Q: The target is a DUF2147 domain-containing protein from Brumimicrobium, possibly just one domain of it, and the binder is an 86-residue minibinder.

Target sequence: MMSFFTFSQSIEGVWETYDDDSGELKSEVKIYIKNGKLYGKIIELHNLDVPLKDALCYLCTDYRKDKHVIGMEIITGLKKSGNDWKADDALLDPNNGKLYDATFWLINDDKLAVRGYVGWFFRTQYWVRK

Starting binder: QKNSNSSELVEQKIELTEKLIAFSKKQPGMEDKVESLEILIKAIKKRPLSSKEVEQVEEAFSDFKTKFKGTSISDTYIKLVELLKQ

Structure prediction before any mutation:
């Protein structure tokens, strides 16, 4: 093993997310581990269609209702399962206020797969390390 | 409400879903949607979907309606959902 002192093996860090349709940069999410579980907060928004002051979770139904999307926890308490991180109702979409079952895994050091579920159906996004 | 497992109704649902699959295979980045639509075909063949399952279809595939509004693909999706609700 020729490599040492690499941080690219960790899922933690700041990840850029992209709009599924346009491919434009949408947000930056800080992912971190606390007490053995995975969390993530939106720390930056890009290419908004509304003024920043109006980027709130209007449709959330829990403690996040009407809170600013900047600073909002959208990844909550995923548990490590092999090479994956998983939990039910653990991924929030601030645009619709819905929680989804989620699975996260690293594709490589700089690419993260983020899969959300609606029943049998799923959609996978790929986030890129900043 | 009326629940039908007629082979004709099932074949209509499958035909509409296959049109959505064929369209989706031509679109870059829709590989997960194709896989999900193939799962839907398997479910259609087994039994009528519950109202909760139809809601999940609507949530998972509503972009056919919103992003392709005014096209034959949007019409195909709308008809499929209508049949799934029967």
């Amino acid at each position: 093993m020729m490599s040492f002192f690499t941080f690219s093996q960790s899922i933690e860090g700041v990840w850029e997310t992209y709009d599924d349709d346009s491919g434009e940069l949408k947000s930056e999410v800080k992912i971190y581990i606390k007490n053995g579980k995975l969390y993530g907060k939106i720390i930056e928004l890009h290419n908004l269609d509304v003024p920043l002051k109006d980027a709130l979770c209007y449709l959330c139904t829990d403690y996040r209702k009407d809170k600013h999307v900047i600073g909002m926890e959208i990844i909550t308490g995923l548990k490590k399962s092999g090479n994956d991180w998983k939990a039910d109702d653990a991924l929030l979409d601030p645009n619709n206020g819905k929680l989804y079952d989620a699975t996260f895994w690293l594709i490589n050091d700089d690419k993260l797969a983020v899969r959300g579920y609606v029943g049998w159906f799923f959609r996978t996004q790929y986030w890129v390390r900043k | 409400q009326k629940n039908s497992n007629s082979s004709e109704l099932v074949e209509q649902k499958i035909e509409l879903t296959e049109k959505l699959i064929a369209f989706s295979k031509k679109q870059p980045g829709m590989e997960d949607k194709v896989e999900s639509l193939e799962i839907l075909i398997k479910a259609i063949k087994k039994r009528p979907l519950s109202s909760k399952e139809v809601e999940q279809v609507e949530e998972a595939f509503s972009d056919f309606k919103t992003k392709f509004k005014g096209t034959s693909i949007s019409d195909t999706y709308i008809k499929l959902v209508e049949l799934l609700k029967q």

How does the starting design sit?

A: Its second and third helices lie against the target's stretch from V118 to T124, which includes the aromatic run W120, F121 and F122. The target's D21, K98, Y100 and R123 offer polar partners nearby. All structures and binding changes here are computed by a prediction model, not measured in a lab.

Q: The first step puts V to D at position 57 and E to M at position 59, both in the binder's third helix. V57 rests on the target's F121, while E59 touches V118, forms a salt bridge with K98 and hydrogen-bonds to Y100. Does this improve binding?

A: No, the prediction is a large regression, with no reliable pose. Placing a charge against an aromatic ring and removing a salt bridge could each be costly. The starting design remains the current lead.

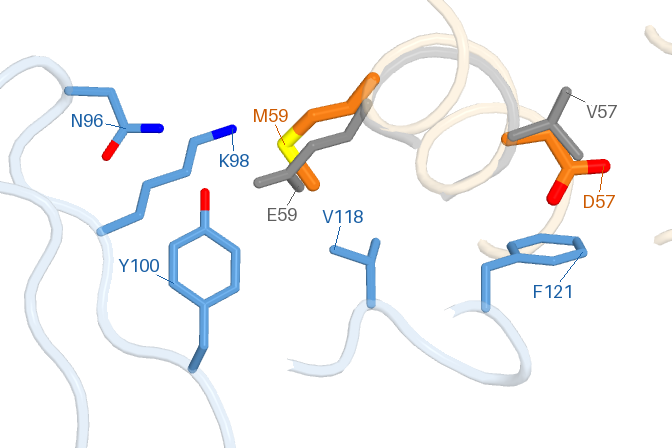
V to D at position 57 and E to M at position 59, overlaid on the earlier pose near the target's K98, Y100, V118 and F121, with old side chains gray, new ones orange and target residues blue. Here and below, any dashes link polar atoms that lie close in one sampled model; the discussion ignores those that don't recur across predictions.

Q: Take E to L at position 35, in the second helix, and F to L at position 61, in the third. They lie against the target's F122 and F121 respectively. Is the binder worse than the current lead?

A: Yes, it is predicted to bind far worse, and its placement becomes uncertain. Leucine may be a poor substitute for the ring at 61, though either replacement could be responsible.

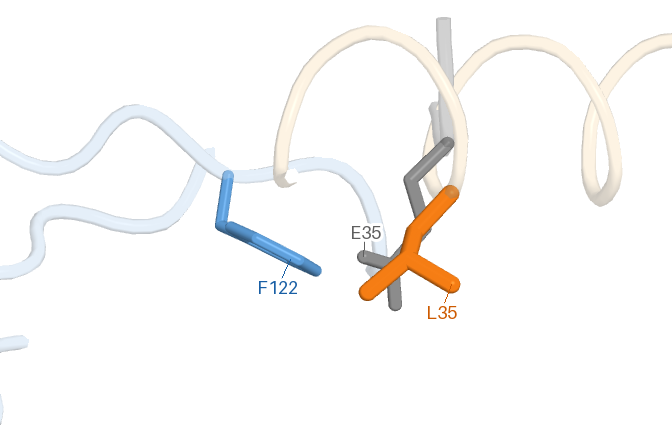
E to L at position 35, with the target's F122.

Q: Consider T to V at position 17 and A to L at position 43. T17, in the first helix, has no lasting target contact, and A43, in the second, touches the target's W120. Would these hurt the binder's grip?

A: No, they are predicted to improve it, and this becomes the current lead. L43 reaches both W120 and F121, while V17 stays out of contact. The binder's I39 and E53 leave W120, and K67 packs less against the target's D21. Leucine covering two rings is a plausible explanation, but it is never tried alone.

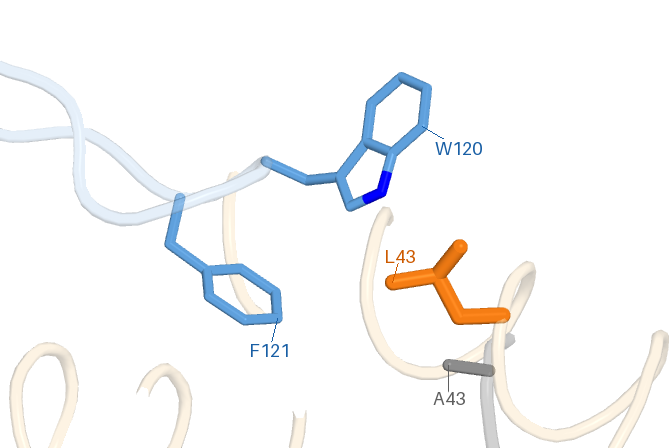
A to L at position 43, with the target's W120 and F121.

Q: What would you expect from E to F at position 35 and V to T at position 57, which contact the target's F122 and F121 respectively?

A: Expect weaker binding, likely. F35 still meets F122, but T57 only grazes F121. Threonine swaps one of valine's methyls for a hydroxyl, which may suit that hydrophobic spot poorly.

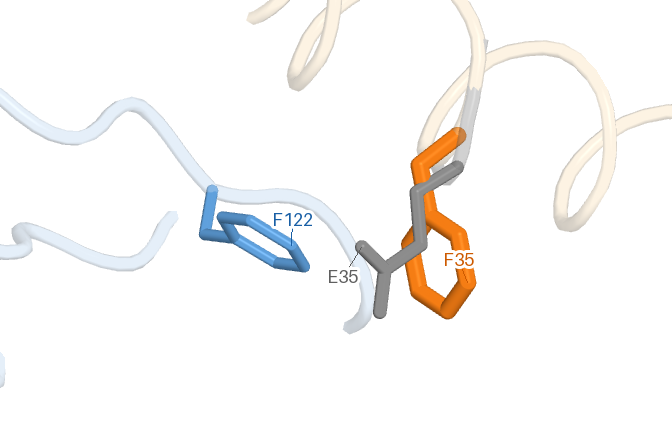
E to F at position 35, with the target's F122.

Q: The binder's K67, in the third helix, forms a salt bridge with the target's D21. Is binding up, down or flat after K to Q at position 67?

A: Down, by the prediction. Glutamine hydrogen-bonds to D21, but a neutral amide probably cannot make up for the lost charge pair.

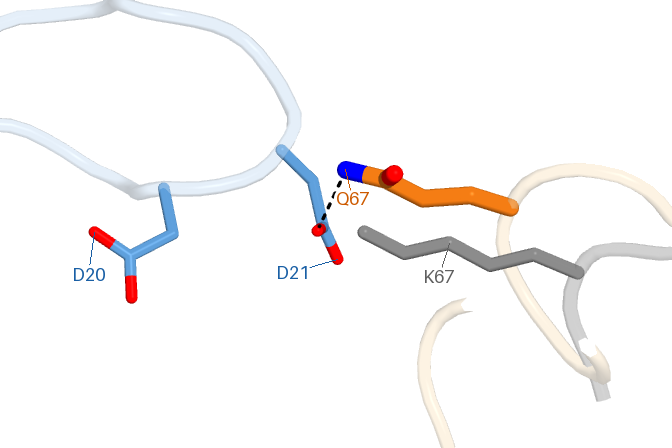
K to Q at position 67, with the target's D20 and D21.

Q: The binder's K33, in the second helix, sits near the target's R123, also positive. Q56, in the third, lies against V118, G119 and F121. What happens with K to D at position 33 and Q to Y at position 56?

A: Predicted binding improves, and the current lead takes on both. D33 forms a salt bridge with R123. Y56 keeps the old contacts and adds W120, which the binder's E53 also touches again. Turning repulsion into attraction and adding a ring to an aromatic patch could both help.

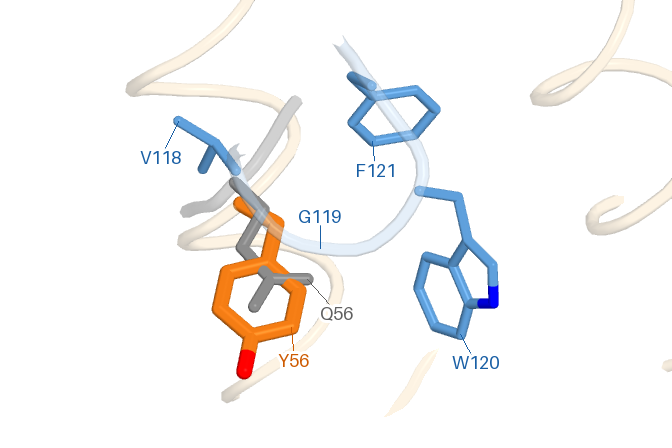
Q to Y at position 56, with the target's V118, G119, W120 and F121.

Q: Is K to R at position 67, where lysine still pairs with the target's D21, an improvement?

A: No, it is a predicted regression. Arginine hardly reaches D21 despite keeping the charge. Together with the glutamine result, this suggests that the salt bridge depends on lysine's shape as well as its charge.

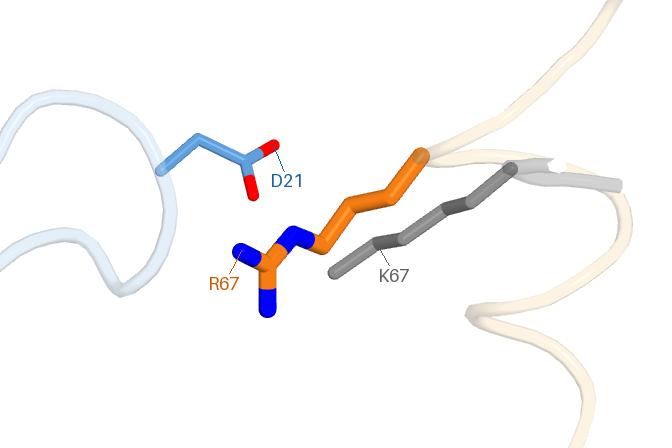
K to R at position 67, with the target's D21.

Q: Take L to V at position 40 and E to L at position 53. L40, in the second helix, rests on the target's F121, and E53, in the third, on W120. Does this bind worse than the current lead?

A: Yes, far worse in the prediction. V40 keeps F121, L53 shifts to F121, and the binder's Y56 loses W120. Its I39, A60 and K67 gain packing against the target's F121, V118 and D21 respectively. Less coverage of W120 may matter, but the contacts do not explain so large a drop.

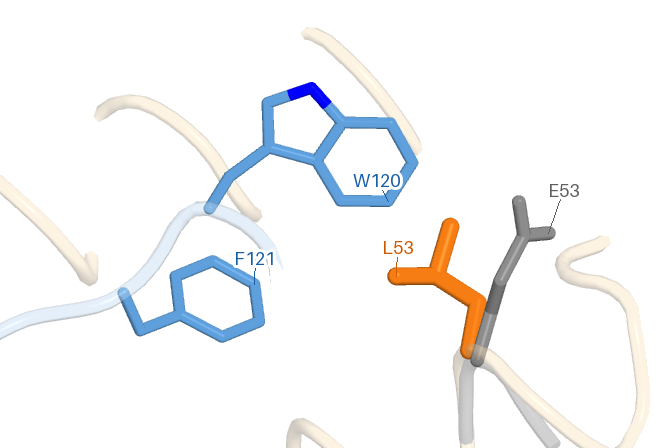
E to L at position 53, with the target's W120 and F121.

Q: Would A to S at position 60 and K to M at position 67 hurt the grip? A60, in the third helix, touches the target's F121, and K67 pairs with D21.

A: Yes, the modelled grip weakens greatly. S60 still touches F121, M67 lies against D21 without a salt bridge, and the binder's E59 stops packing on the target's K98. Losing lysine probably costs something again, and a hydroxyl beside F121 may add to that.

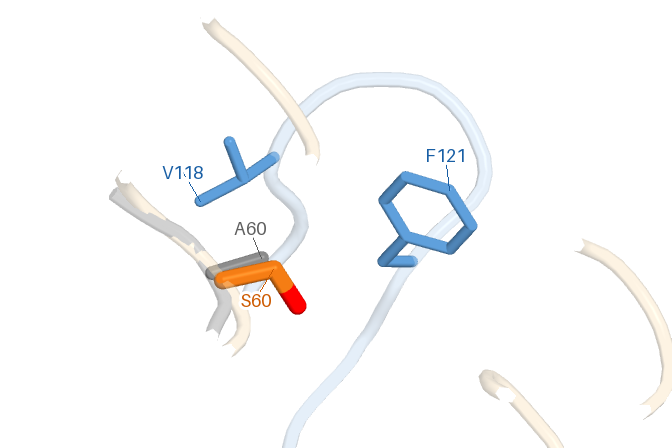
A to S at position 60, with the target's V118 and F121.

Q: The binder's S36, in the second helix, touches the target's F121 and hydrogen-bonds to the backbone of F122. What would you expect from S to F at position 36?

A: Expect much weaker binding, with no dependable pose. Phenylalanine's side chain cannot make that hydrogen bond and is probably too bulky so close to the target's backbone.

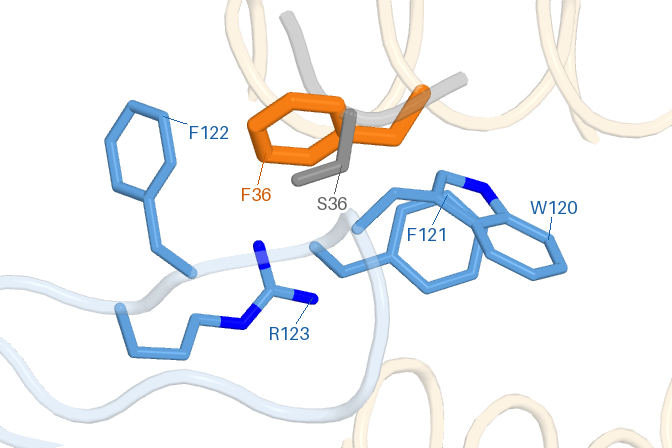
S to F at position 36, with the target's W120, F121, F122 and R123.

Q: Up, down or flat after S to I at position 36 and L to M at position 40? Both old residues touch the target's F121, and S36 also bonds to the F122 backbone.

A: Sharply down in the prediction, which settles on no clear pose. Isoleucine also lacks a polar group for that backbone, though methionine could share the blame.

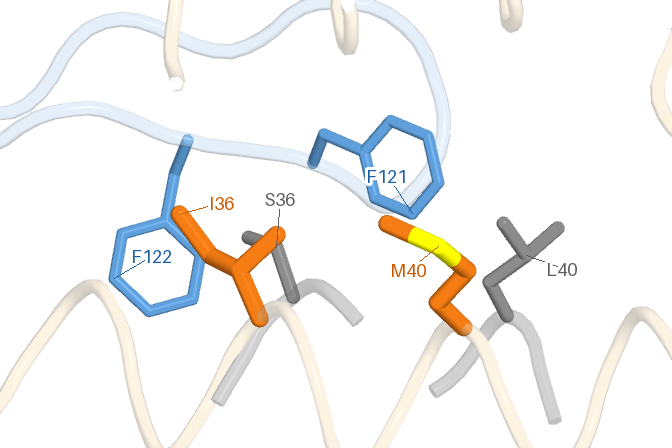
S to I at position 36 and L to M at position 40, with the target's F121 and F122.

Q: The binder's D33 and, in the third helix, D63 both form salt bridges with the target's R123. What happens with D to R at position 33 and D to L at position 63?

A: Predicted binding gets weaker. R33 lies against R123, positive beside positive, and L63 has no stable target contact. Losing both acidic partners and restoring repulsion is the likely cause.

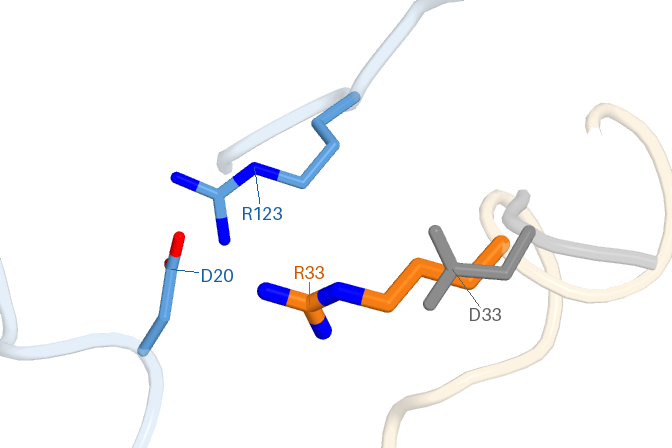
D to R at position 33, with the target's D20 and R123.

Q: Do L to Y at position 40 and D to N at position 63 improve binding? L40 rests on the target's F121, and D63 pairs with R123.

A: No, they give a large predicted regression and no trustworthy pose. Tyrosine may crowd F121, and asparagine removes a charge that complements R123, but the two effects cannot be separated.

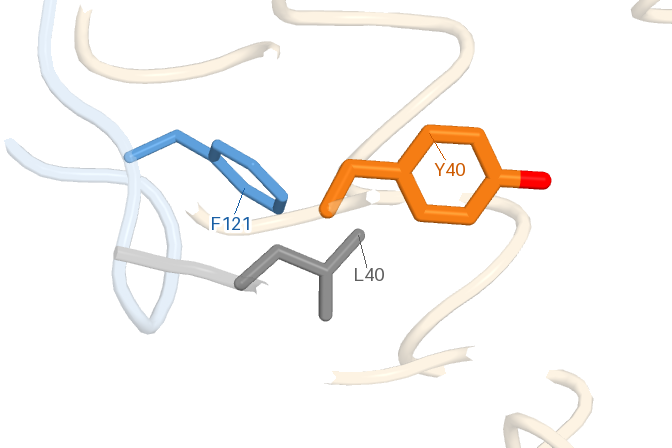
L to Y at position 40, with the target's F121.

Q: Take D to Y at position 33 and E to Y at position 59. D33 pairs with the target's R123, while E59 touches V118, pairs with K98 and hydrogen-bonds to Y100. Is the result a worse binder?

A: Yes, much worse by the prediction. Y33 only brushes R123, and Y59 keeps just V118. The rings apparently cannot compensate for two salt bridges and a hydrogen bond.

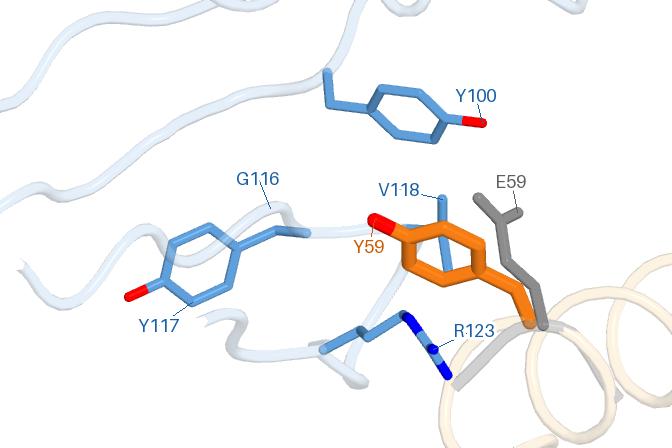
E to Y at position 59, with the old binder overlaid on the new pose near the target's Y100, V118 and R123.

Q: Would E to L at position 35 and F to Y at position 61, which meet the target's F122 and F121 respectively, hurt the grip?

A: Yes, it is predicted to weaken greatly, leaving the pose unresolved. There may be no room for a hydroxyl at 61. However, L35 also features in the earlier step that changes F61, so it could account for both results.

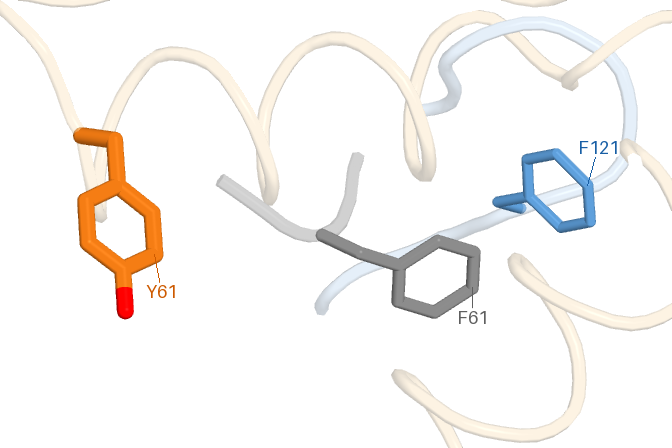
F to Y at position 61, overlaid on the earlier pose beside the target's F121.

Q: What would you expect from E to K at position 53 and F to R at position 61? E53 touches the target's W120, and F61 touches F121.

A: Expect far weaker binding. Both contacts persist, but R61 brings a positive charge near the target's R123. The binder's L40, L43 and Y56 lose F121, while I39 and L40 move onto W120 and the S36 backbone hydrogen-bonds to it. Repulsion and disrupted packing around F121 are plausible causes.

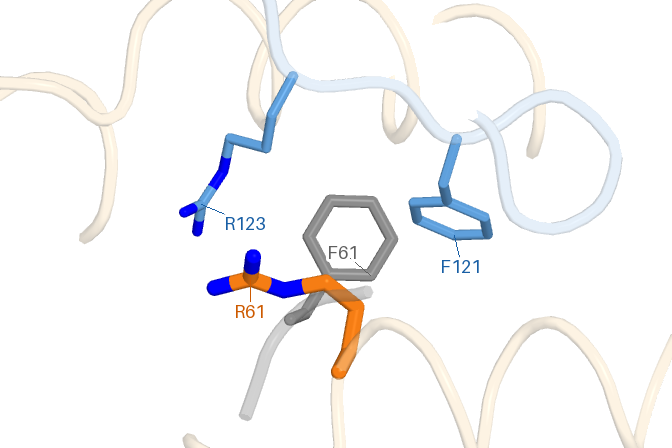
F to R at position 61, with the target's F121 and R123.

Q: Up, down or flat after S to N at position 36, where serine touches the target's F121 and bonds to the F122 backbone?

A: Up, by the prediction, making this the current lead. N36 keeps both interactions. The binder's I39 gains F121 and its A60 backbone hydrogen-bonds to the target's R123, while D32 and E59 stop packing on R123 and K98 respectively. Asparagine may fill the space better than serine while still offering the hydrogen bond that phenylalanine and isoleucine cannot.

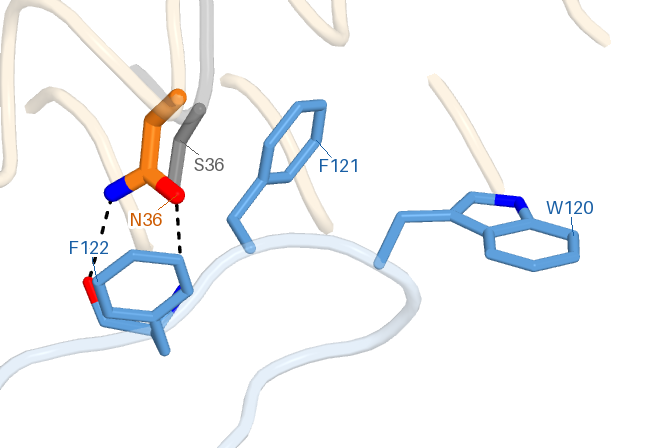
S to N at position 36, with the target's W120, F121 and F122.

Q: Which design is best overall?

A: That one, which carries V17, D33, N36, L43 and Y56. It is predicted to bind far better than the start, with a confidently modelled interface.

Final binder: QKNSNSSELVEQKIELVEKLIAFSKKQPGMEDDVENLEILIKLIKKRPLSSKEVEYVEEAFSDFKTKFKGTSISDTYIKLVELLKQ

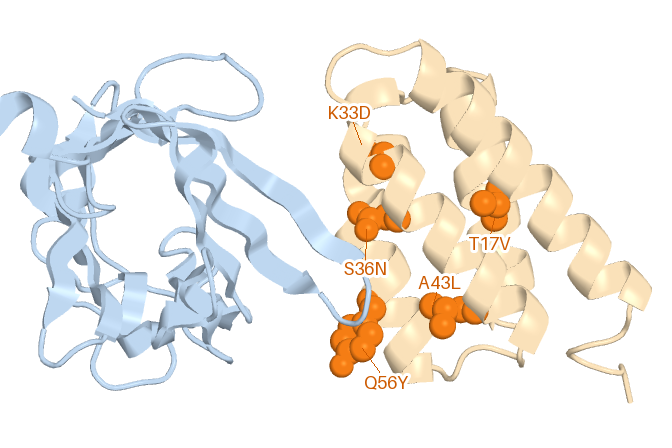
The whole final complex, with the target pale blue, the binder pale orange and side chains that differ from the start as orange spheres.

Q: What does this target want from a binder?

A: The predictions favor a snug, largely hydrophobic pocket for the target's F121, built from the binder's I39, L40, L43, Y56, V57, A60 and F61, with L43 also covering W120. Position 36 favors a modest polar side chain that bonds to the F122 backbone, with asparagine the best of those tried. The binder's E35 and D32 lie against F122, and D32, never varied, hydrogen-bonds to the target's T124.

Around that center, they favor complementary charges: aspartate at 33 for the target's R123, glutamate at 59 for K98 and Y100, and lysine specifically at 67 for D21.

They disfavor bulky hydrophobic residues at 36 and replacing K67. Paired replacements also suggest, less firmly, avoiding positive charge near R123, polar or charged residues at 57, 60 and 61, a change of shape at 40, and trading salt bridges for hydrophobic contact.